The target was the Arabidopsis thaliana BTB/POZ domain-containing protein At1g01640, taken as this sequence: MTEAEQKAAFLGGLVVSFKEQMHTDVLVKPGEEAPPIPTHKAVLAARSKVFRNMLDSDECKTSPEESITLPDLSHDELKSLLEFLYSGNLKAPYNQYRSLYLAADKYDISYLQDVCRNHFIASLSSRNVLDILELASIPCDTILKDAAINHIVKHMEEVVVPMKYETFVQRNPDLSVEITRAYLRETKAKAKDHGAPLNGNTRPRIW

The starting binder was a nanobody (VHH) of 118 residues: QVQLVESGGALVQPGGSLRLSCAASGFTFSDYAMRWYRQAPGKEREWVAGISSSGSTISYEDSVKGRFTISRDDARNTVYLQMNSLKPEDTAVYYCAVKSYFGRYDYWGQGTQVTVSS

The site considered here was largely helical. It included a nonpolar patch at L102 and A103, the charged residues K49, D72, D105, K106 and D108, a helix end and loop at S137 to C140, and a helical surface bearing D174, V177 and R181. Residues are numbered sequentially along each chain, without an antibody numbering scheme. All structures and binding changes came from a model's assessment of each complex, and none was measured. Each mutant was built on and compared with the best design so far, called the reference.

## Mutant 1: F102Y

With F102Y in CDR3, predicted binding stayed as poor as at the start. Neither nanobody could be placed reliably on the target, so the added hydroxyl could not be judged from contacts. The starting design remained the reference.

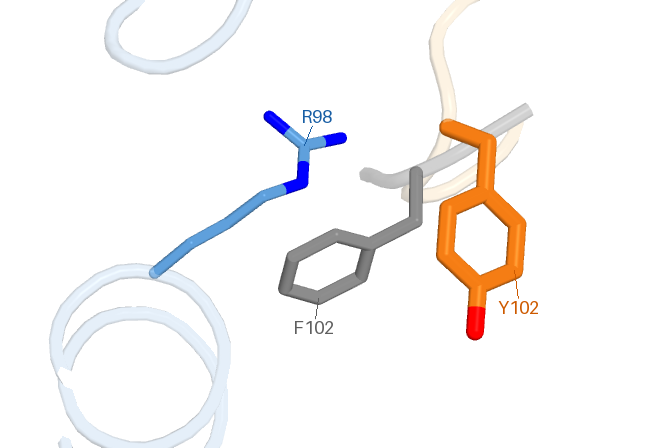
F102Y is shown near target R98, with the old binder laid onto the new pose, the old side chain gray, the new one orange and the target residue blue. Here and below, any dashes link polar atoms that lie close in one sampled model; the discussion ignores those that don't recur across predictions.

## Mutant 2: V98S

V98S, at the base of CDR3, made predicted binding far stronger and was carried forward. The nanobody now took a defined position, although S98 itself made no consistent contact with the target. The benefit was therefore probably indirect: removing a bulkier, branched side chain may have let the loop settle differently.

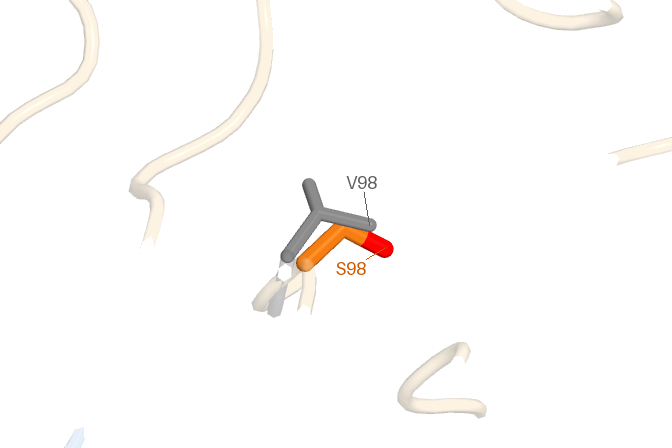
V98S is shown with no target residue close enough to draw.

## Mutant 3: S52N+S53P+S98A

Computed binding went down with S52N+S53P+S98A, and the reference was unchanged. In CDR2, S52 had only grazed target D105, whereas N52 packed against it and formed hydrogen bonds with it, including to its backbone. However, P53 lost the hydrogen bond from S53 to the backbone of target K106, as expected of a residue with no donor. A98 stayed off the interface.

Elsewhere, binder D31 gained a salt bridge to target K106, while binder T57 and S59 lost hydrogen bonds to target D105 and C140. The losses may have outweighed the gains, but no single mutation could be blamed.

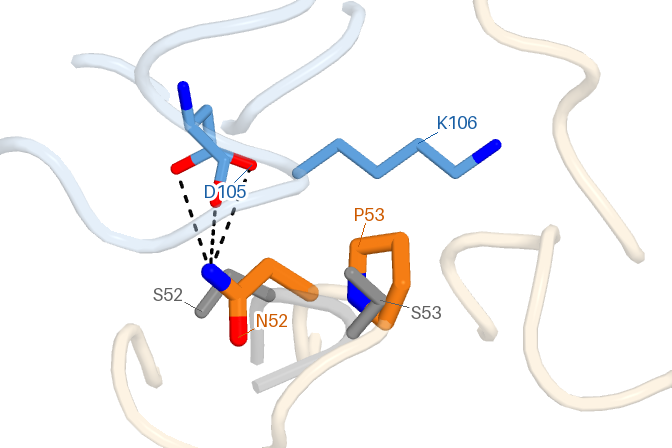
S52N+S53P is shown with target D105 and K106.

## Mutant 4: A33S+S98A+Y105F

A33S+S98A+Y105F was predicted to be tolerated, with no real gain, and was not kept. In CDR1, S33 turned a marginal contact with target I138 into a hydrogen bond to its backbone, but binder R35 lost its own bond to that backbone. Such exchanges may have cancelled out. Binder positions 98 and 105 had no lasting target contact before or after.

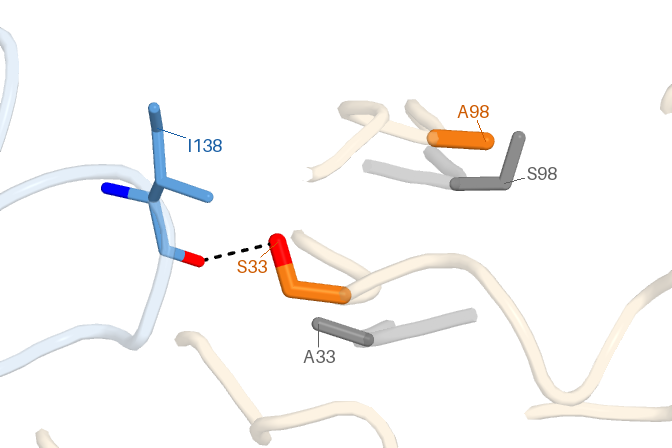
A33S+S98A is shown with target I138.

## Mutant 5: S98A+F102W

Predicted affinity decreased slightly with S98A+F102W, so the reference stood. Binder F102 had lain against target D72, S99, L102 and A103. The larger W102 kept most of this packing but exchanged target S99 for K106, while A98 again made no steady contact. The patch seemed able to accept a larger aromatic ring, although the small decline could not be assigned to either mutation.

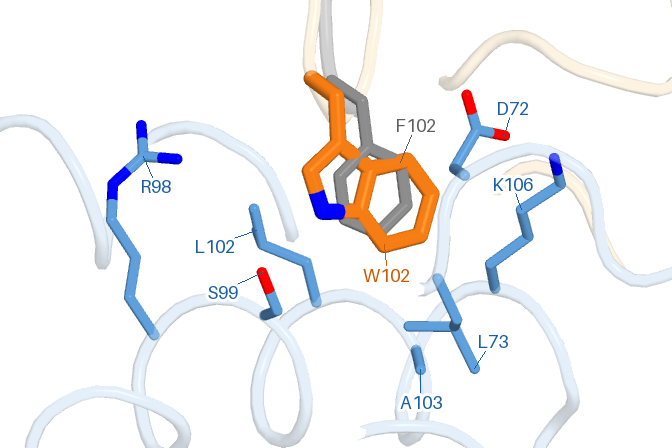
F102W is shown among target residues including D72, S99, L102, A103 and K106.

## Mutant 6: D31E+S98A

The calculation favored D31E+S98A, which became the reference. In CDR1, D31 had scarcely reached target K106, whereas E31, longer by a methylene group, packed against it. An acidic side chain suits a neighboring lysine, and the extra reach may have helped. A98 did not engage the target, but an indirect contribution could not be excluded.

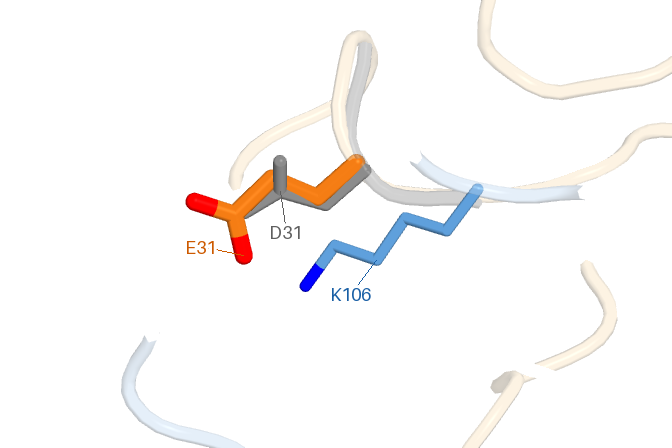
D31E is shown beside target K106.

## Mutant 7: A33V+G103R+R104G

A33V+G103R+R104G left computed binding about level and was set aside. Binder V33, like the alanine before it, only brushed target I138. In CDR3, R103 made a new salt bridge with target D72, and position 104 remained out of contact. Binder E61 also paired with target R181, but binder R35, E44 and S53 lost contacts, perhaps offsetting the new charge pairs.

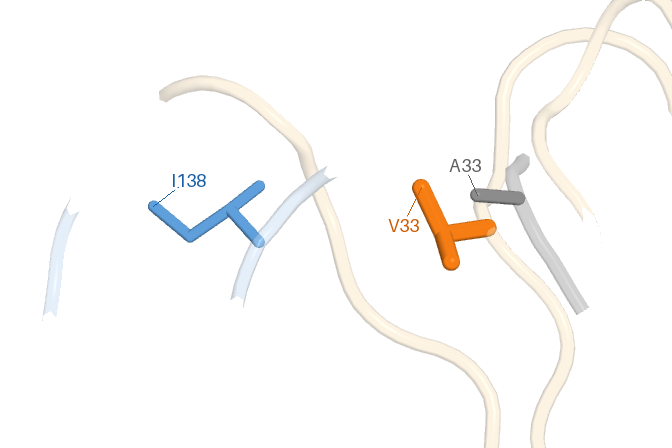
A33V is shown beside target I138.

## Mutant 8: E31D+A33S+S56N

Predicted binding was weaker for E31D+A33S+S56N, and the reference was retained. Binder D31 added a salt bridge to the packing against target K106, and S33 again bonded to the backbone of target I138. In CDR2, however, S56 had hydrogen-bonded to target K49 and D108, while N56 engaged only D108. Binder R35 also lost its packing on target C140, and binder S53 its bond to target K106. The small hydroxyl may have fitted better between the opposite charges, though this mutation was not tested alone.

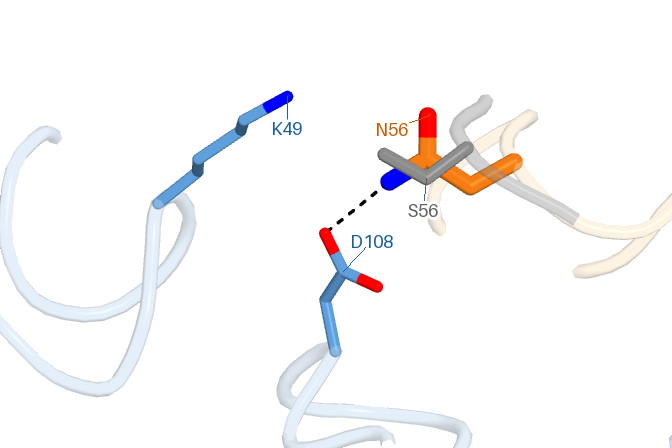
S56N is shown with target K49 and D108.

## Mutant 9: E31D+A33G

E31D+A33G was predicted to be severely damaging and was discarded. Binder position 31 exchanged packing on target K106 for a salt bridge, and G33 lost the faint contact with target I138. These small changes did not explain so large a fall. Glycine may have made CDR1 too flexible, but its effect was not separated from that of E31D.

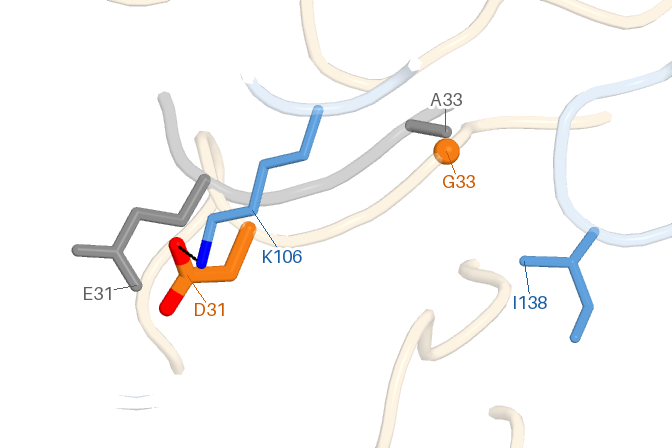
E31D+A33G is shown with target K106 and I138.

## Mutant 10: S30D+E31D+A33V+R104G+Y105F

With S30D+E31D+A33V+R104G+Y105F, predicted affinity increased slightly, and the whole set entered the reference. Binder V33 lightly touched target I138, P139 and C140, where alanine had reached only I138. Binder D31 now merely grazed target K106, and binder S54 lost its packing on target D108. The other mutated positions made no persistent contact.

Valine plausibly suited this nonpolar stretch, but it had brought no net gain in mutant 7, so the credit belonged to the combination. The result also showed that glutamate at binder position 31 was dispensable in this setting.

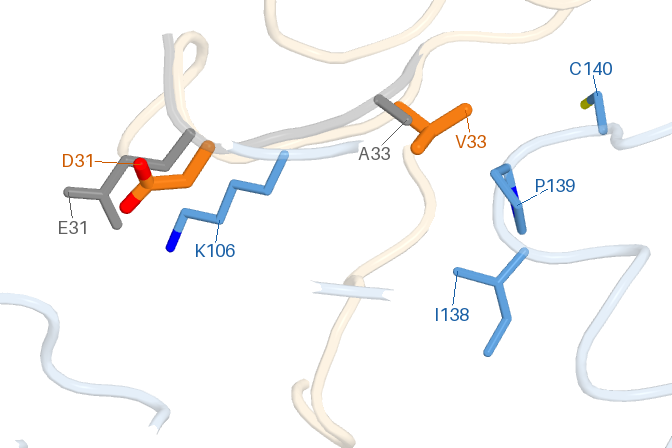
E31D+A33V is shown with target K106, I138, P139 and C140.

## Mutant 11: G103R

G103R alone made no appreciable difference to predicted binding and was not adopted. Like the glycine it replaced, the arginine found no stable partner. The salt bridge to target D72 seen in mutant 7 did not recur, suggesting that it was not a dependable feature.

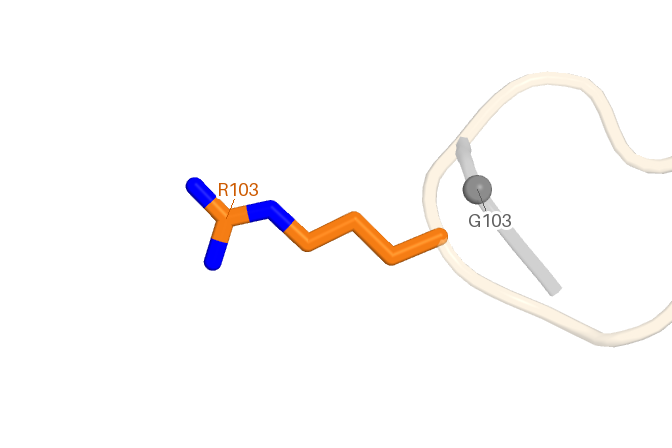
G103R is shown with no target residue near enough to draw.

## Mutant 12: F102N

Computed binding went down sharply with F102N, so phenylalanine was kept. Its ring had packed against target D72, S99, L102 and A103, whereas the small, polar asparagine retained only a glancing contact with D72. Binder R35 also lost contacts with target I138 and C140, and binder E44 with target V177. New contacts by binder V33 and S52 did not compensate. This single mutation suggested that covering the nonpolar patch helped to anchor the wider interface.

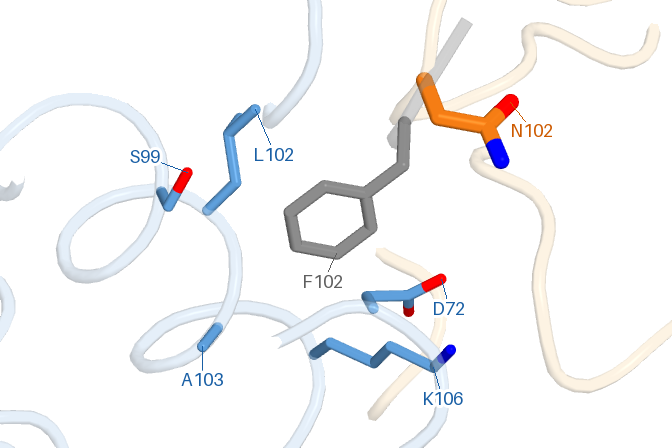
F102N is shown with target D72, S99, L102, A103 and K106.

## Mutant 13: D30S+G103S

Predicted affinity was essentially unchanged by D30S+G103S, and the reference stayed. Neither binder position held a target contact before or after, consistent with the charge at position 30 contributing little.

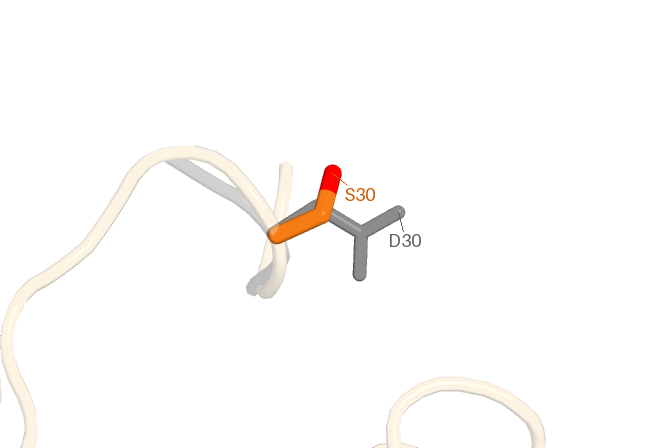
D30S is shown with no target residue within drawing range.

## Mutant 14: D30S+Y32W+G103E

The calculation neither favored nor disfavored D30S+Y32W+G103E, which was not carried forward. None of these side chains, old or new, engaged the target consistently. Binder D31 gained packing on target K106 while binder E44 lost it on target V177, apparently an even exchange.

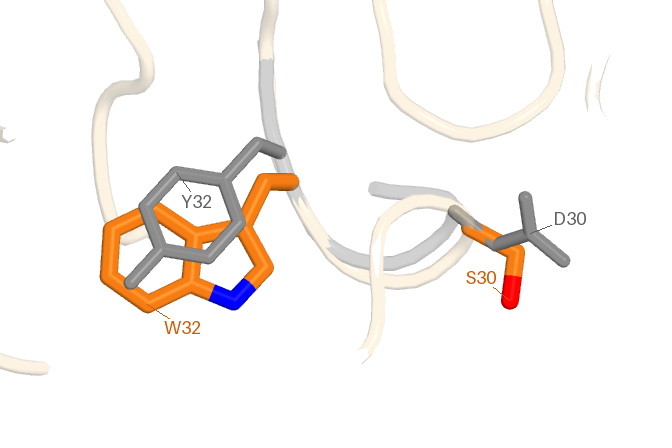
D30S+Y32W is shown with no target residue close enough to appear.

## The final design and what the target favored

The best design was mutant 10, which differed from the start by S30D+A33V+V98A+R104G+Y105F. Its predicted binding was far stronger than that of the start, and its interface was modelled with confidence.

Its sequence was: QVQLVESGGALVQPGGSLRLSCAASGFTFDDYVMRWYRQAPGKEREWVAGISSSGSTISYEDSVKGRFTISRDDARNTVYLQMNSLKPEDTAVYYCAAKSYFGGFDYWGQGTQVTVSS

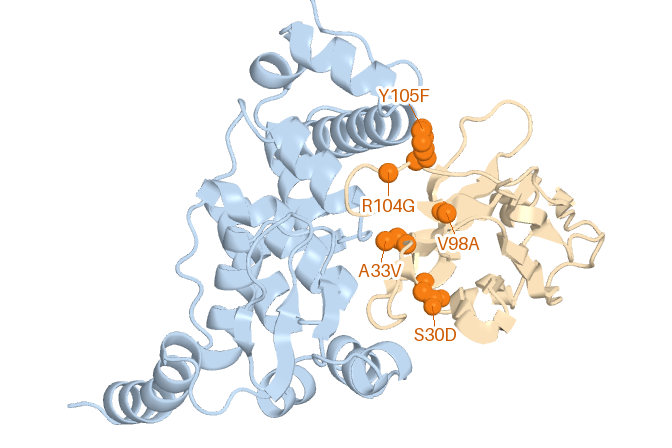
The final complex is shown with the target pale blue, the binder pale orange and the side chains that differ from the start as orange spheres.

The predictions favored an interface built around aromatic residues in CDR3. Binder F102 covered the patch at target L102 and A103, while binder Y101 packed on target L102, D105 and K106 and hydrogen-bonded to D105. Small hydroxyl side chains suited CDR2, where S56 bonded to target K49 and D108, T57 to target D105, and S59 to the backbone of target C140. Binder R35 bonded to the backbone of target S137 and I138, and binder K99, W47 and E44 packed on target I138, C140 and V177, respectively. Of these binder positions, only 56 and 102 were varied, so the other roles rested on the modelled structure alone.

Away from the main contacts, the calculation favored serine or alanine over the original valine at binder position 98, accepted alanine, serine or valine at 33, and tolerated varied residues at 30 and 103. It strongly disfavored asparagine in place of the ring at 102. Combinations containing binder G33, P53 or N56 also lowered predicted binding, and an added salt bridge was no reliable sign of improvement.